# Fitting a nanobody to an XRE family regulator

The surface this nanobody covered was a patchwork of helices and connecting loops, with exposed hydrophobic side chains on one side and charged groups on the other. It belonged to a DNA-binding XRE family transcriptional regulator from Hungatella. Every structure and every effect on binding described here came from computation, not experiment.

The target sequence: MKKATFGGRVQERREELHYTQEALAEVLGLSYNFIVALEGDRKKPSIQTFTKLINVLDVSADWLLGIEPSEHRKEREERFKYIDEKIGDLSITAQDRILTVVETMINYETRMDAKRQEK

The starting nanobody, 121 residues long: DVQLVESGGGLVQAGGSLRLSCAASGFTLSSYNMYWGRQAPGKGREWVSGIYRIEGLTAYASSVKGRFTISRDNAKNTLYLQMNNLKPEDTALYYCARLAGGSYGKGPLYWGQGTQVTVSS

Predicted starting complex, target first:
Amino acid sequence: MKKATFGGRVQERREELHYTQEALAEVLGLSYNFIVALEGDRKKPSIQTFTKLINVLDVSADWLLGIEPSEHRKEREERFKYIDEKIGDLSITAQDRILTVVETMINYETRMDAKRQEK
Amino acid sequence: DVQLVESGGGLVQAGGSLRLSCAASGFTLSSYNMYWGRQAPGKGREWVSGIYRIEGLTAYASSVKGRFTISRDNAKNTLYLQMNNLKPEDTALYYCARLAGGSYGKGPLYWGQGTQVTVSS
């Protein structure tokens, strides 16, 4: 398993999405041999190819590059993902009410933070 | 809520055609990468065809290229798979899948319950 390398993460995600290497090459407009070399860490993608990779594999750029966010940021992102899913289950009217309350709280906290910085 | 409901499967003779539908609700289908996958008895899931947000890119597994066509109807929020010249080896449970897109990490894969396609000789 190659989770620790760029090619290893490409392979891991490709298999999770049920692509063969040939299928991934087809989707990206690349040769089969390039995909094999990419997953084996023998070649690196151009910026254009990298951009296609993150879209096609449905991963964040930092995940594919192996850049871990801080634990605080990871926790926050997990919470927002959960909230987004639960809000989506509600009526449009309920969603609007919740977002309005959140925006009000954000405005209040922004003002409080600005006051601390002035001191 | 996100829902994907496949339909259009059935029993068909080899050489025949079927059109599968995947009705999406809870999201706008054209805003996401979508694909069709299949799972034959006793085998793992296999990607069959995808339609991607990047420039309307479509792609096909080599085993179905030239015989299957993926498309979408944005007005009906529905994904299609036109299957022509069907072969017994195409027998499988067919499902549509949505790639989530999102925050840090790997997006979850959403899929429906599937629709059975059985191709007789």
């Amino acid at each position: 398993m190659k989770k620790a390398t760029f090619g290893g993460r490409v392979q891991e995600r490709r298999e999770e999405l049920h692509y063969t290497q040939e299928a991934l090459a087809e989707v990206l407009g690349l040769s089969y041999n390039f995909i094999v070399a990419l997953e084996g860490d023998r070649k690196k993608p151009s910026i254009q190819t990298f951009t296609k990779l993150i879209n096609v594999l449905d991963v964040s750029a930092d995940w594919l590059l192996g850049i871990e966010p801080s634990e605080h940021r990871k926790e926050r992102e997990e919470r927002f993902k959960y909230i987004d899913e639960k809000i989506g289950d509600l009526s449009i009217t309920a969603q609007d009410r919740i977002l309005t309350v959140v925006e009000t709280m954000i405005n209040y906290e922004t003002r409080m933070d600005a006051k601390r910085q002035e001191k | 809520d996100v829902q994907l409901v496949e339909s259009g499967g059935g029993l068909v003779q080899a050489g025949g055609s079927l059109r599968l539908s995947c009705a999406a609700s809870g999201f706008t289908l054209s805003s996401y990468n979508m694909y069709w996958g299949r799972q034959a008895p006793g085998k793992g899931r296999e990607w069959v065809s995808g339609i991607y947000r990047i420039e309307g890119l479509t792609a096909y597994a080599s085993s179905v290229k030239g015989r299957f066509t993926i498309s979408r109807d944005n007005a009906k929020n529905t994904l299609y798979l036109q299957m022509n010249n069907l072969k017994p080896e195409d027998t499988a449970l067919y499902y549509c899948a949505r790639l989530a897109g999102g925050s840090y990490g790997k997006g979850p894969l959403y899929w429906g319950q599937g629709t059975q396609v059985t191709v007789s000789s």

Numbering runs sequentially along each chain, not by an antibody scheme. In the starting model, the binder's framework residue W47 lay against target H18, Y19, A23 and V27. Its first two binding loops, CDR1 and CDR2, met the helices carrying target V27 and N55. The third, CDR3, followed the target loop around D58 and extended K106 into salt bridges with target E12 and E16. Each design was made from the best one so far, called the parent.

## CDR1 and CDR2 against the helices

The first design carried L57W in CDR2 and was predicted to perform on a par with the parent against the target. Leucine had rested against target V27. Tryptophan kept that contact and added a hydrogen bond to the V27 backbone, but binder I54 lost its contact with target K52. The gain and loss may have cancelled, and leucine stayed.

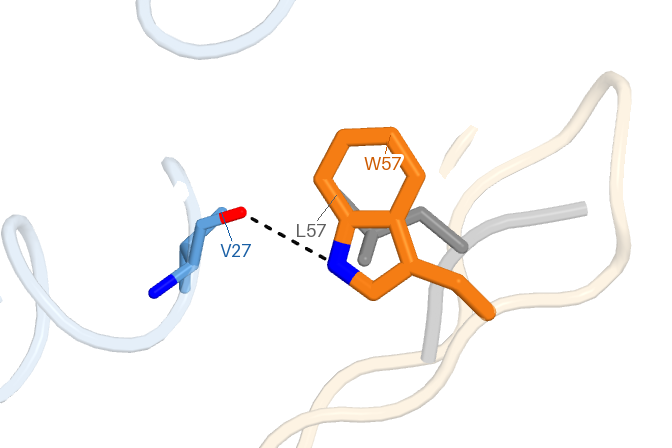
L57W beside target V27, with the old side chain in gray, the new one in orange and the target in blue. Dashes in these pictures mark polar contacts in a single prediction; a bond that most other predictions lack is treated as absent in the text.

Binding-wise, the R53K variant, also in CDR2, was modelled as essentially unchanged. Arginine had only grazed target N55, and lysine found no lasting partner. Trading one long, positive side chain for another seemed to matter little here, and the change was not kept.

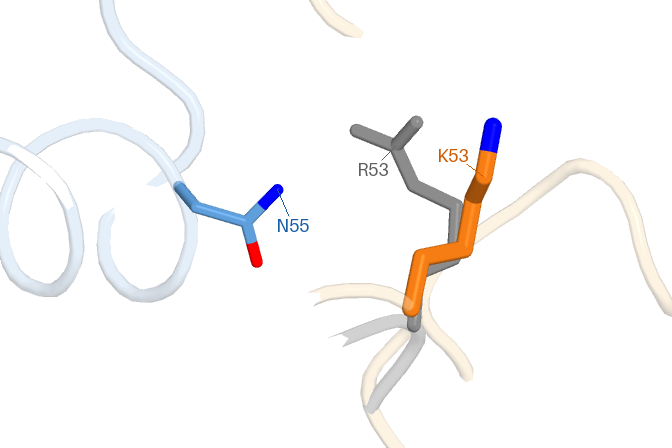
R53K near target N55.

N33S, in CDR1, left the binder about as potent as the parent in the prediction. Asparagine had hydrogen-bonded to both the backbone and the side chain of target N55, whereas the shorter serine hardly reached it. Those bonds apparently added little net benefit, perhaps because water can satisfy the same groups. The parent kept N33.

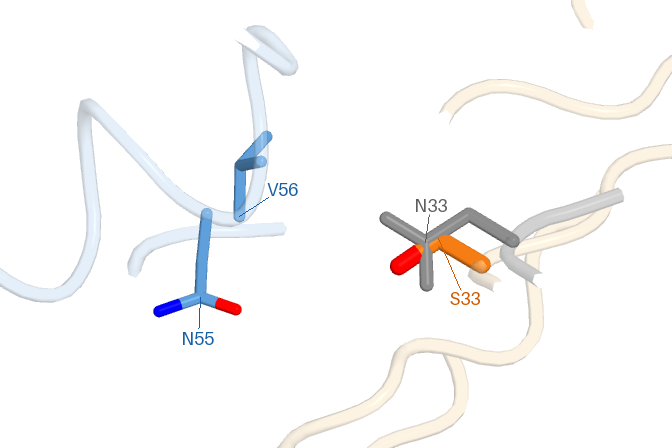
N33S with target N55 and V56.

In terms of computed binding, L57I was neither a gain nor a loss. Isoleucine branches closer to the backbone than leucine, and its contact with target V27 dwindled to a light touch. Together with the tryptophan result, this suggested a tolerant position. The starting design remained the parent.

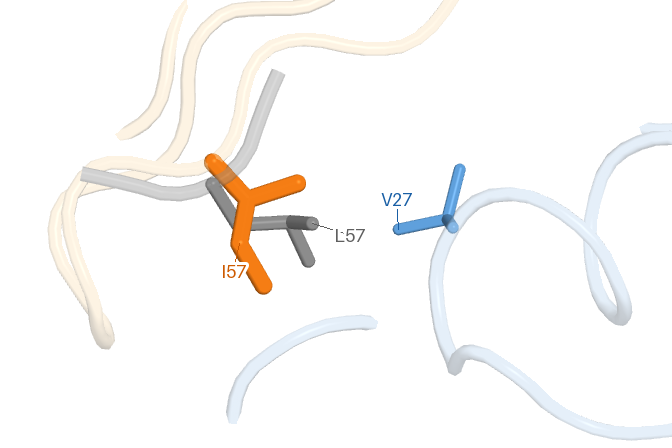
L57I next to target V27.

## The target's D58 loop and nearby helices

Our model estimated that A100S, in CDR3, boosted binding. Alanine had held target D58 through a backbone hydrogen bond alone. Serine preserved that bond and also reached D58 with its hydroxyl. A small hydrogen-bond donor suits an aspartate, which plausibly explained the gain in this setting. The A100S design became the parent.

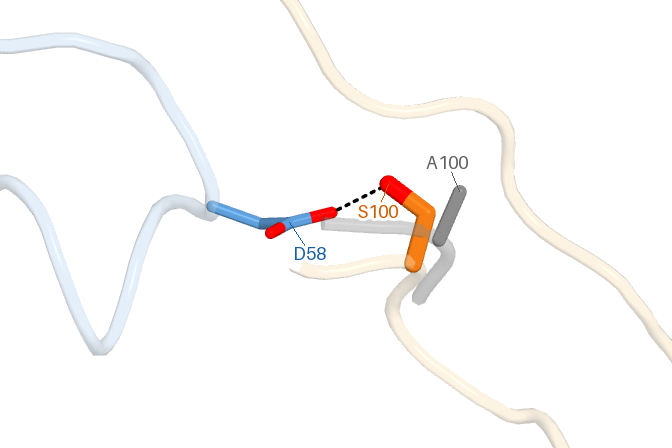
A100S beside target D58.

All told, the next variant, L99T in CDR3, was predicted to bind the target more weakly. Leucine had leaned on target D58, and threonine did so too while adding a hydrogen bond. However, binder S100 lost its side-chain bond to D58, and binder N33 its bond to the side chain of target N55. Fresh contacts from binder Y35 to target L17 and binder Y104 to target E68 apparently did not compensate. The change was dropped.

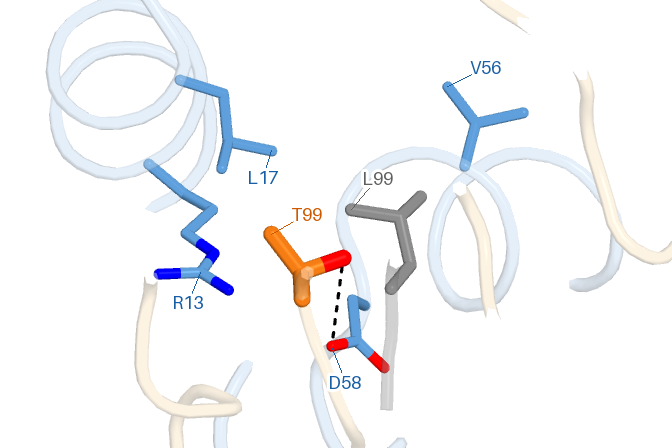
L99T among target R13, L17, V56 and D58.

Against the target, the N33D+A59F form, altered in CDR1 and CDR2, was computed to perform far worse than the parent. Binder N33 had bonded to target N55, and binder A59 had sat against target V27. The variant could not be placed on the target reliably, so no new contacts could explain the drop. A negative charge near acidic target D58 or a bulky ring crowding V27 might have been responsible, but neither change was tested alone. Both were discarded.

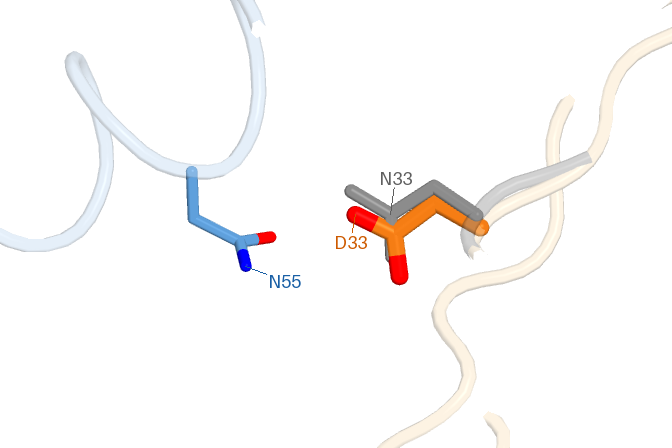
N33D near target N55, with the variant laid onto the parent's pose.

Binding-wise, I54Y+L99T, pairing a CDR2 change with a CDR3 change, was predicted to be impaired. Tyrosine covered target K52 and N55 much as isoleucine had, and threonine stayed against target D58 without a hydrogen bond. Binder W47 gained contact with target H18, while binder N33 again lost its bond to the N55 side chain. Since L99T had already fared worse alone, the tyrosine could not be singled out. Neither was kept.

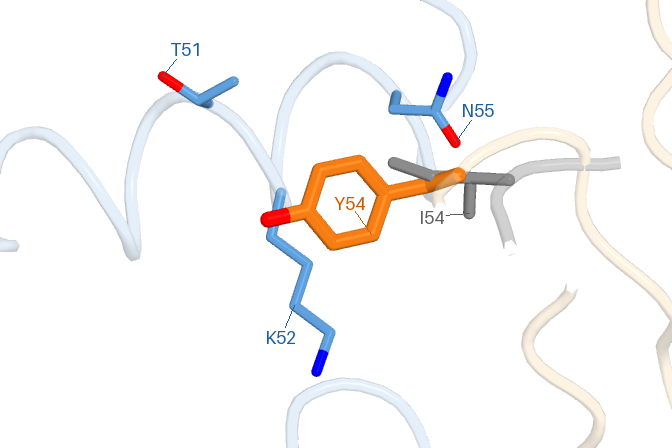
The binder's I54Y with target T51, K52 and N55.

G101H, in CDR3, rendered the binder less potent than the parent, according to the model. Glycine had made a backbone hydrogen bond to target D58. Histidine only brushed that residue, and neighbouring binder S100 lost its side-chain bond to it as well. In this parent, the loop seemed unable to fit the ring while holding D58, so glycine stayed.

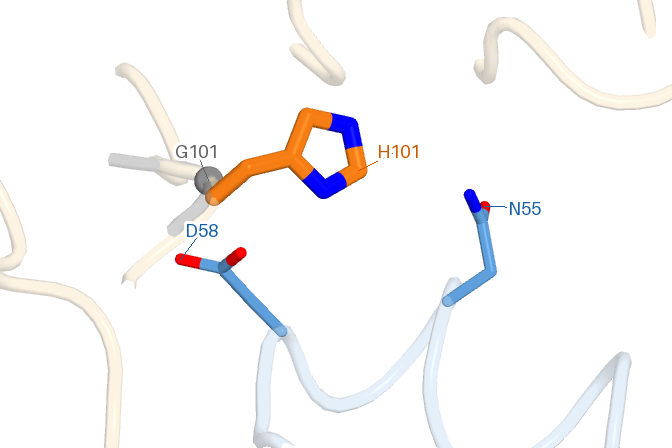
G101H with target N55 and D58.

In terms of predicted binding, Y52L+L57F in CDR2 was a step backward. Binder Y52 had hydrogen-bonded to target Y19 and nestled against target V27 and V56. Leucine, with no hydroxyl and less reach, merely skimmed that surface. Phenylalanine maintained position 57's contact with V27, but binder I54 came away from target K52 and N55. The earlier tolerance at position 57 made the missing tyrosine a reasonable suspect, though the pair could not establish that. The A100S design remained the parent.

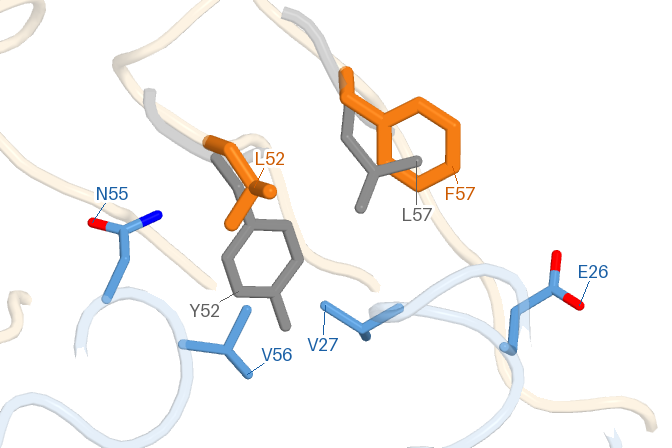
Y52L+L57F with target E26, V27, N55 and V56, the old binder laid onto the new pose.

## Along the CDR3 loop

Our model estimated that Y104G did not appreciably change binding. Tyrosine had spread across target D62, W63 and P69, whereas glycine made only glancing contact with target S60. The contacts did not explain why removing a whole aromatic ring cost so little. With no advantage to the change, Y104 stayed.

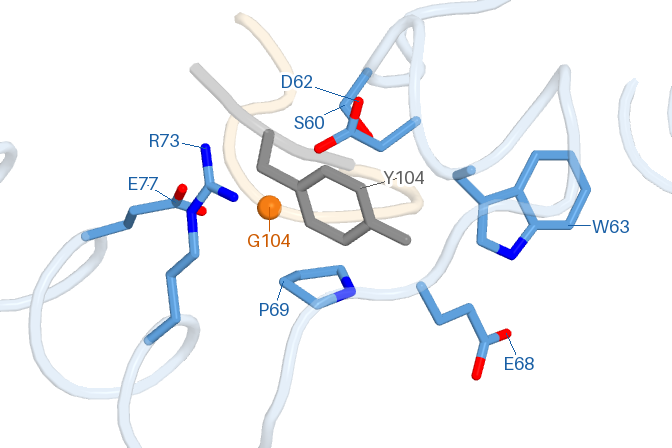
Y104G with target residues including S60, D62, W63 and P69.

All told, the S100N+L109I variant was expected to bind about the same as the parent. Asparagine retained the backbone bond to target D58 but not serine's side-chain bond. Isoleucine took over leucine's contact with target L17, and the binder's framework residue W111 settled against target H18. That new contact may have offset the loss, or serine's bond may have been only part of its advantage over alanine. The pair was not carried forward.

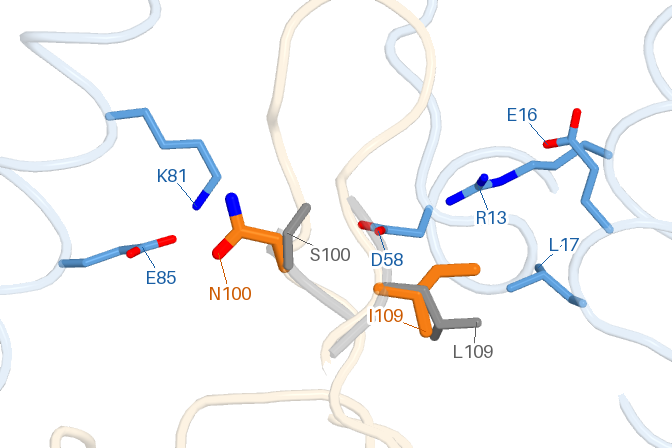
S100N+L109I with target residues including R13, E16, L17 and D58, the old binder laid onto the new pose.

Against the target, the S100P form performed worse than the parent in the model. Proline has neither a backbone NH nor a hydroxyl, and it lay against target D58 without serine's hydrogen bonds. Binder G107 also lost its backbone bond to D58, and binder N33 its bond to the side chain of target N55. A new salt bridge from binder R53 to D58 apparently fell short of repaying this. Serine stayed, and the backbone donor it shared with alanine and asparagine looked worth protecting.

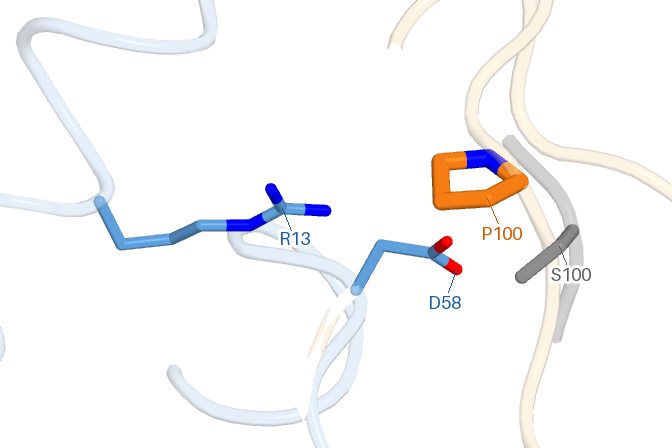
S100P with target R13 and D58.

Binding-wise, the G102P variant was predicted to be improved. Glycine had scarcely met target D58, while the proline ring fitted against both D58 and V59 of the target. Binder Y104 gave up its contact with target D62. Proline probably helped by adding contact surface where glycine had no bond to the target to lose, and it may also have stiffened the loop. The parent now carried A100S+G102P.

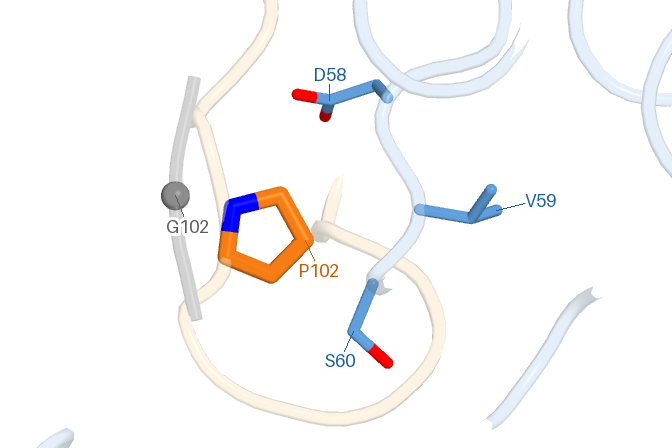
G102P beside target D58, V59 and S60.

P102Q+P108L was computed to make the binder less potent than this new parent. Glutamine had no stable contact to replace proline's fit against target D58 and V59. Position 108 remained at the fringe of D58 with either residue, and binder Y104 regained target D62. The result was consistent with a useful P102, although replacing either proline could have loosened the loop. Both prolines stayed.

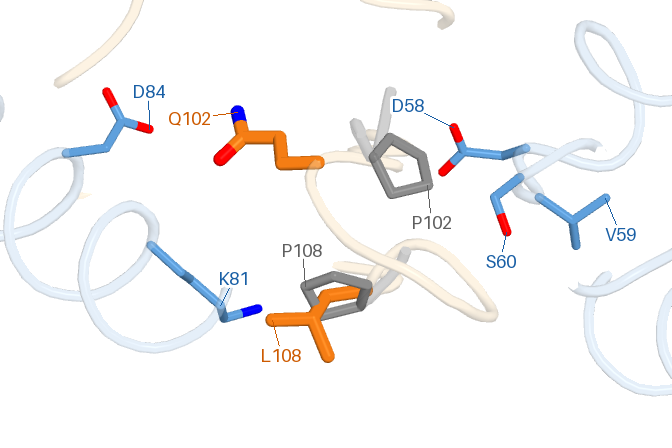
P102Q+P108L with target D58, V59, S60, K81 and D84.

In terms of modelled binding, L99T on the A100S+G102P parent was a step backward. Here leucine had touched both L17 and D58 of the target, and threonine kept only D58, without a hydrogen bond. Binder Y104 again recovered target D62. The smaller side chain seemed to surrender hydrophobic contact for too little in return, and the parent stood.

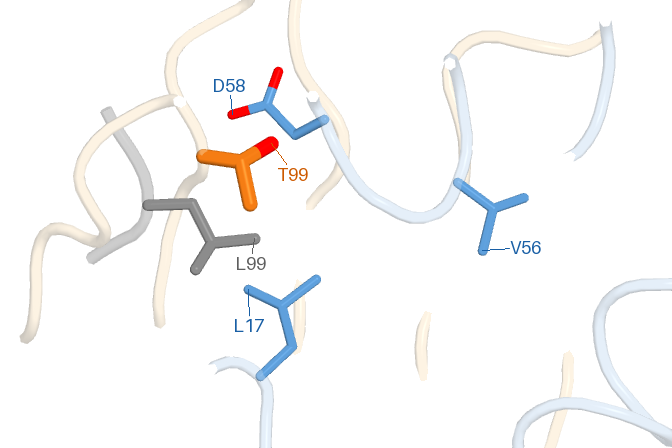
L99T with target L17, V56 and D58.

Our model estimated that L99T+G101H, made on the same parent, boosted binding. Threonine gave up leucine's contact with target L17 but both touched and hydrogen-bonded to target D58. Histidine exchanged glycine's backbone bond to D58 for hydrogen bonds to the backbones of target I54 and V59, with its ring against target I54 and D58. Binder N33 traded its bond to the side chain of target N55 for bonds to target D58 and the V56 backbone, and binder R53 reached the N55 backbone.

Each change had fared worse alone. Perhaps the smaller threonine made room for histidine, or P102 held the loop in a shape that presented the ring well. G101H was never tried alone with P102, so these explanations could not be separated. Both changes were kept.

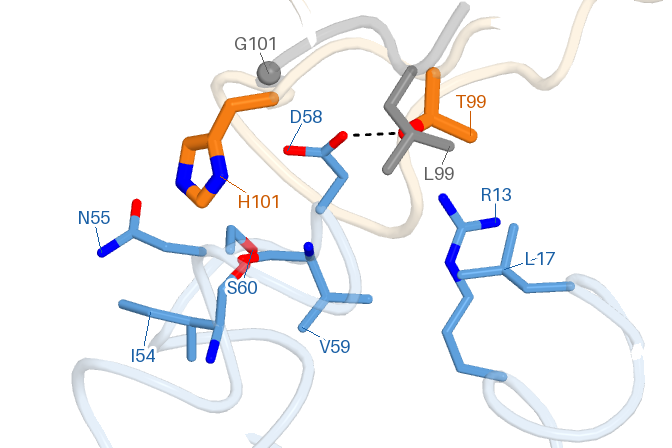
L99T+G101H with target R13, L17, I54, N55, D58, V59 and S60.

## The interface as a whole

The best design overall carried L99T+A100S+G101H+G102P, a continuous stretch of CDR3. Its predicted binding was far better than that of the starting nanobody, though confidence in the modelled interface was only moderate.

Its sequence: DVQLVESGGGLVQAGGSLRLSCAASGFTLSSYNMYWGRQAPGKGREWVSGIYRIEGLTAYASSVKGRFTISRDNAKNTLYLQMNNLKPEDTALYYCARTSHPSYGKGPLYWGQGTQVTVSS

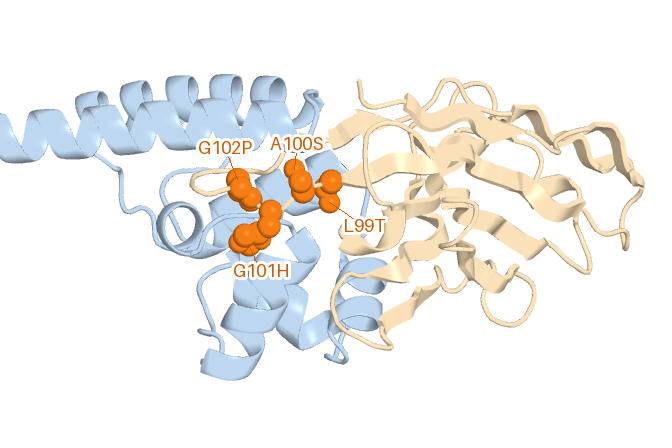
The whole final complex, with the target in pale blue, the binder in pale orange and the side chains of L99T+A100S+G101H+G102P as orange spheres.

The predictions favored a CDR3 fitted closely around target D58 and the backbone beside it. That meant a small polar residue with a free backbone NH at binder position 100, and proline at 102. Serine's side-chain bond was absent from the final model, while its backbone bond endured. Threonine at 99 and histidine at 101 were favored together alongside that proline; without the histidine, leucine was the better choice at 99.

Around this core, binder K106 supplied a positive charge for target E12 and E16, and binder G105 and G107 bonded backbone to backbone with target S60 and D58. The binder's aromatic W47 and Y52 covered the patch around target Y19 and V27, its L109 met target L17, and its K65 paired with target E26. These contacts were present at both the start and the end, although none of those residues was changed alone. Binder positions 33, 53, 57 and 104 tolerated the single changes tried without benefiting from them.

The predictions argued against proline at binder position 100, against Y52L+L57F and P102Q+P108L, and most strongly against N33D+A59F. They favored keeping the aromatic and charged contacts in place while giving the target's D58 loop close packing and well-placed hydrogen-bond donors, with neighbouring changes judged together.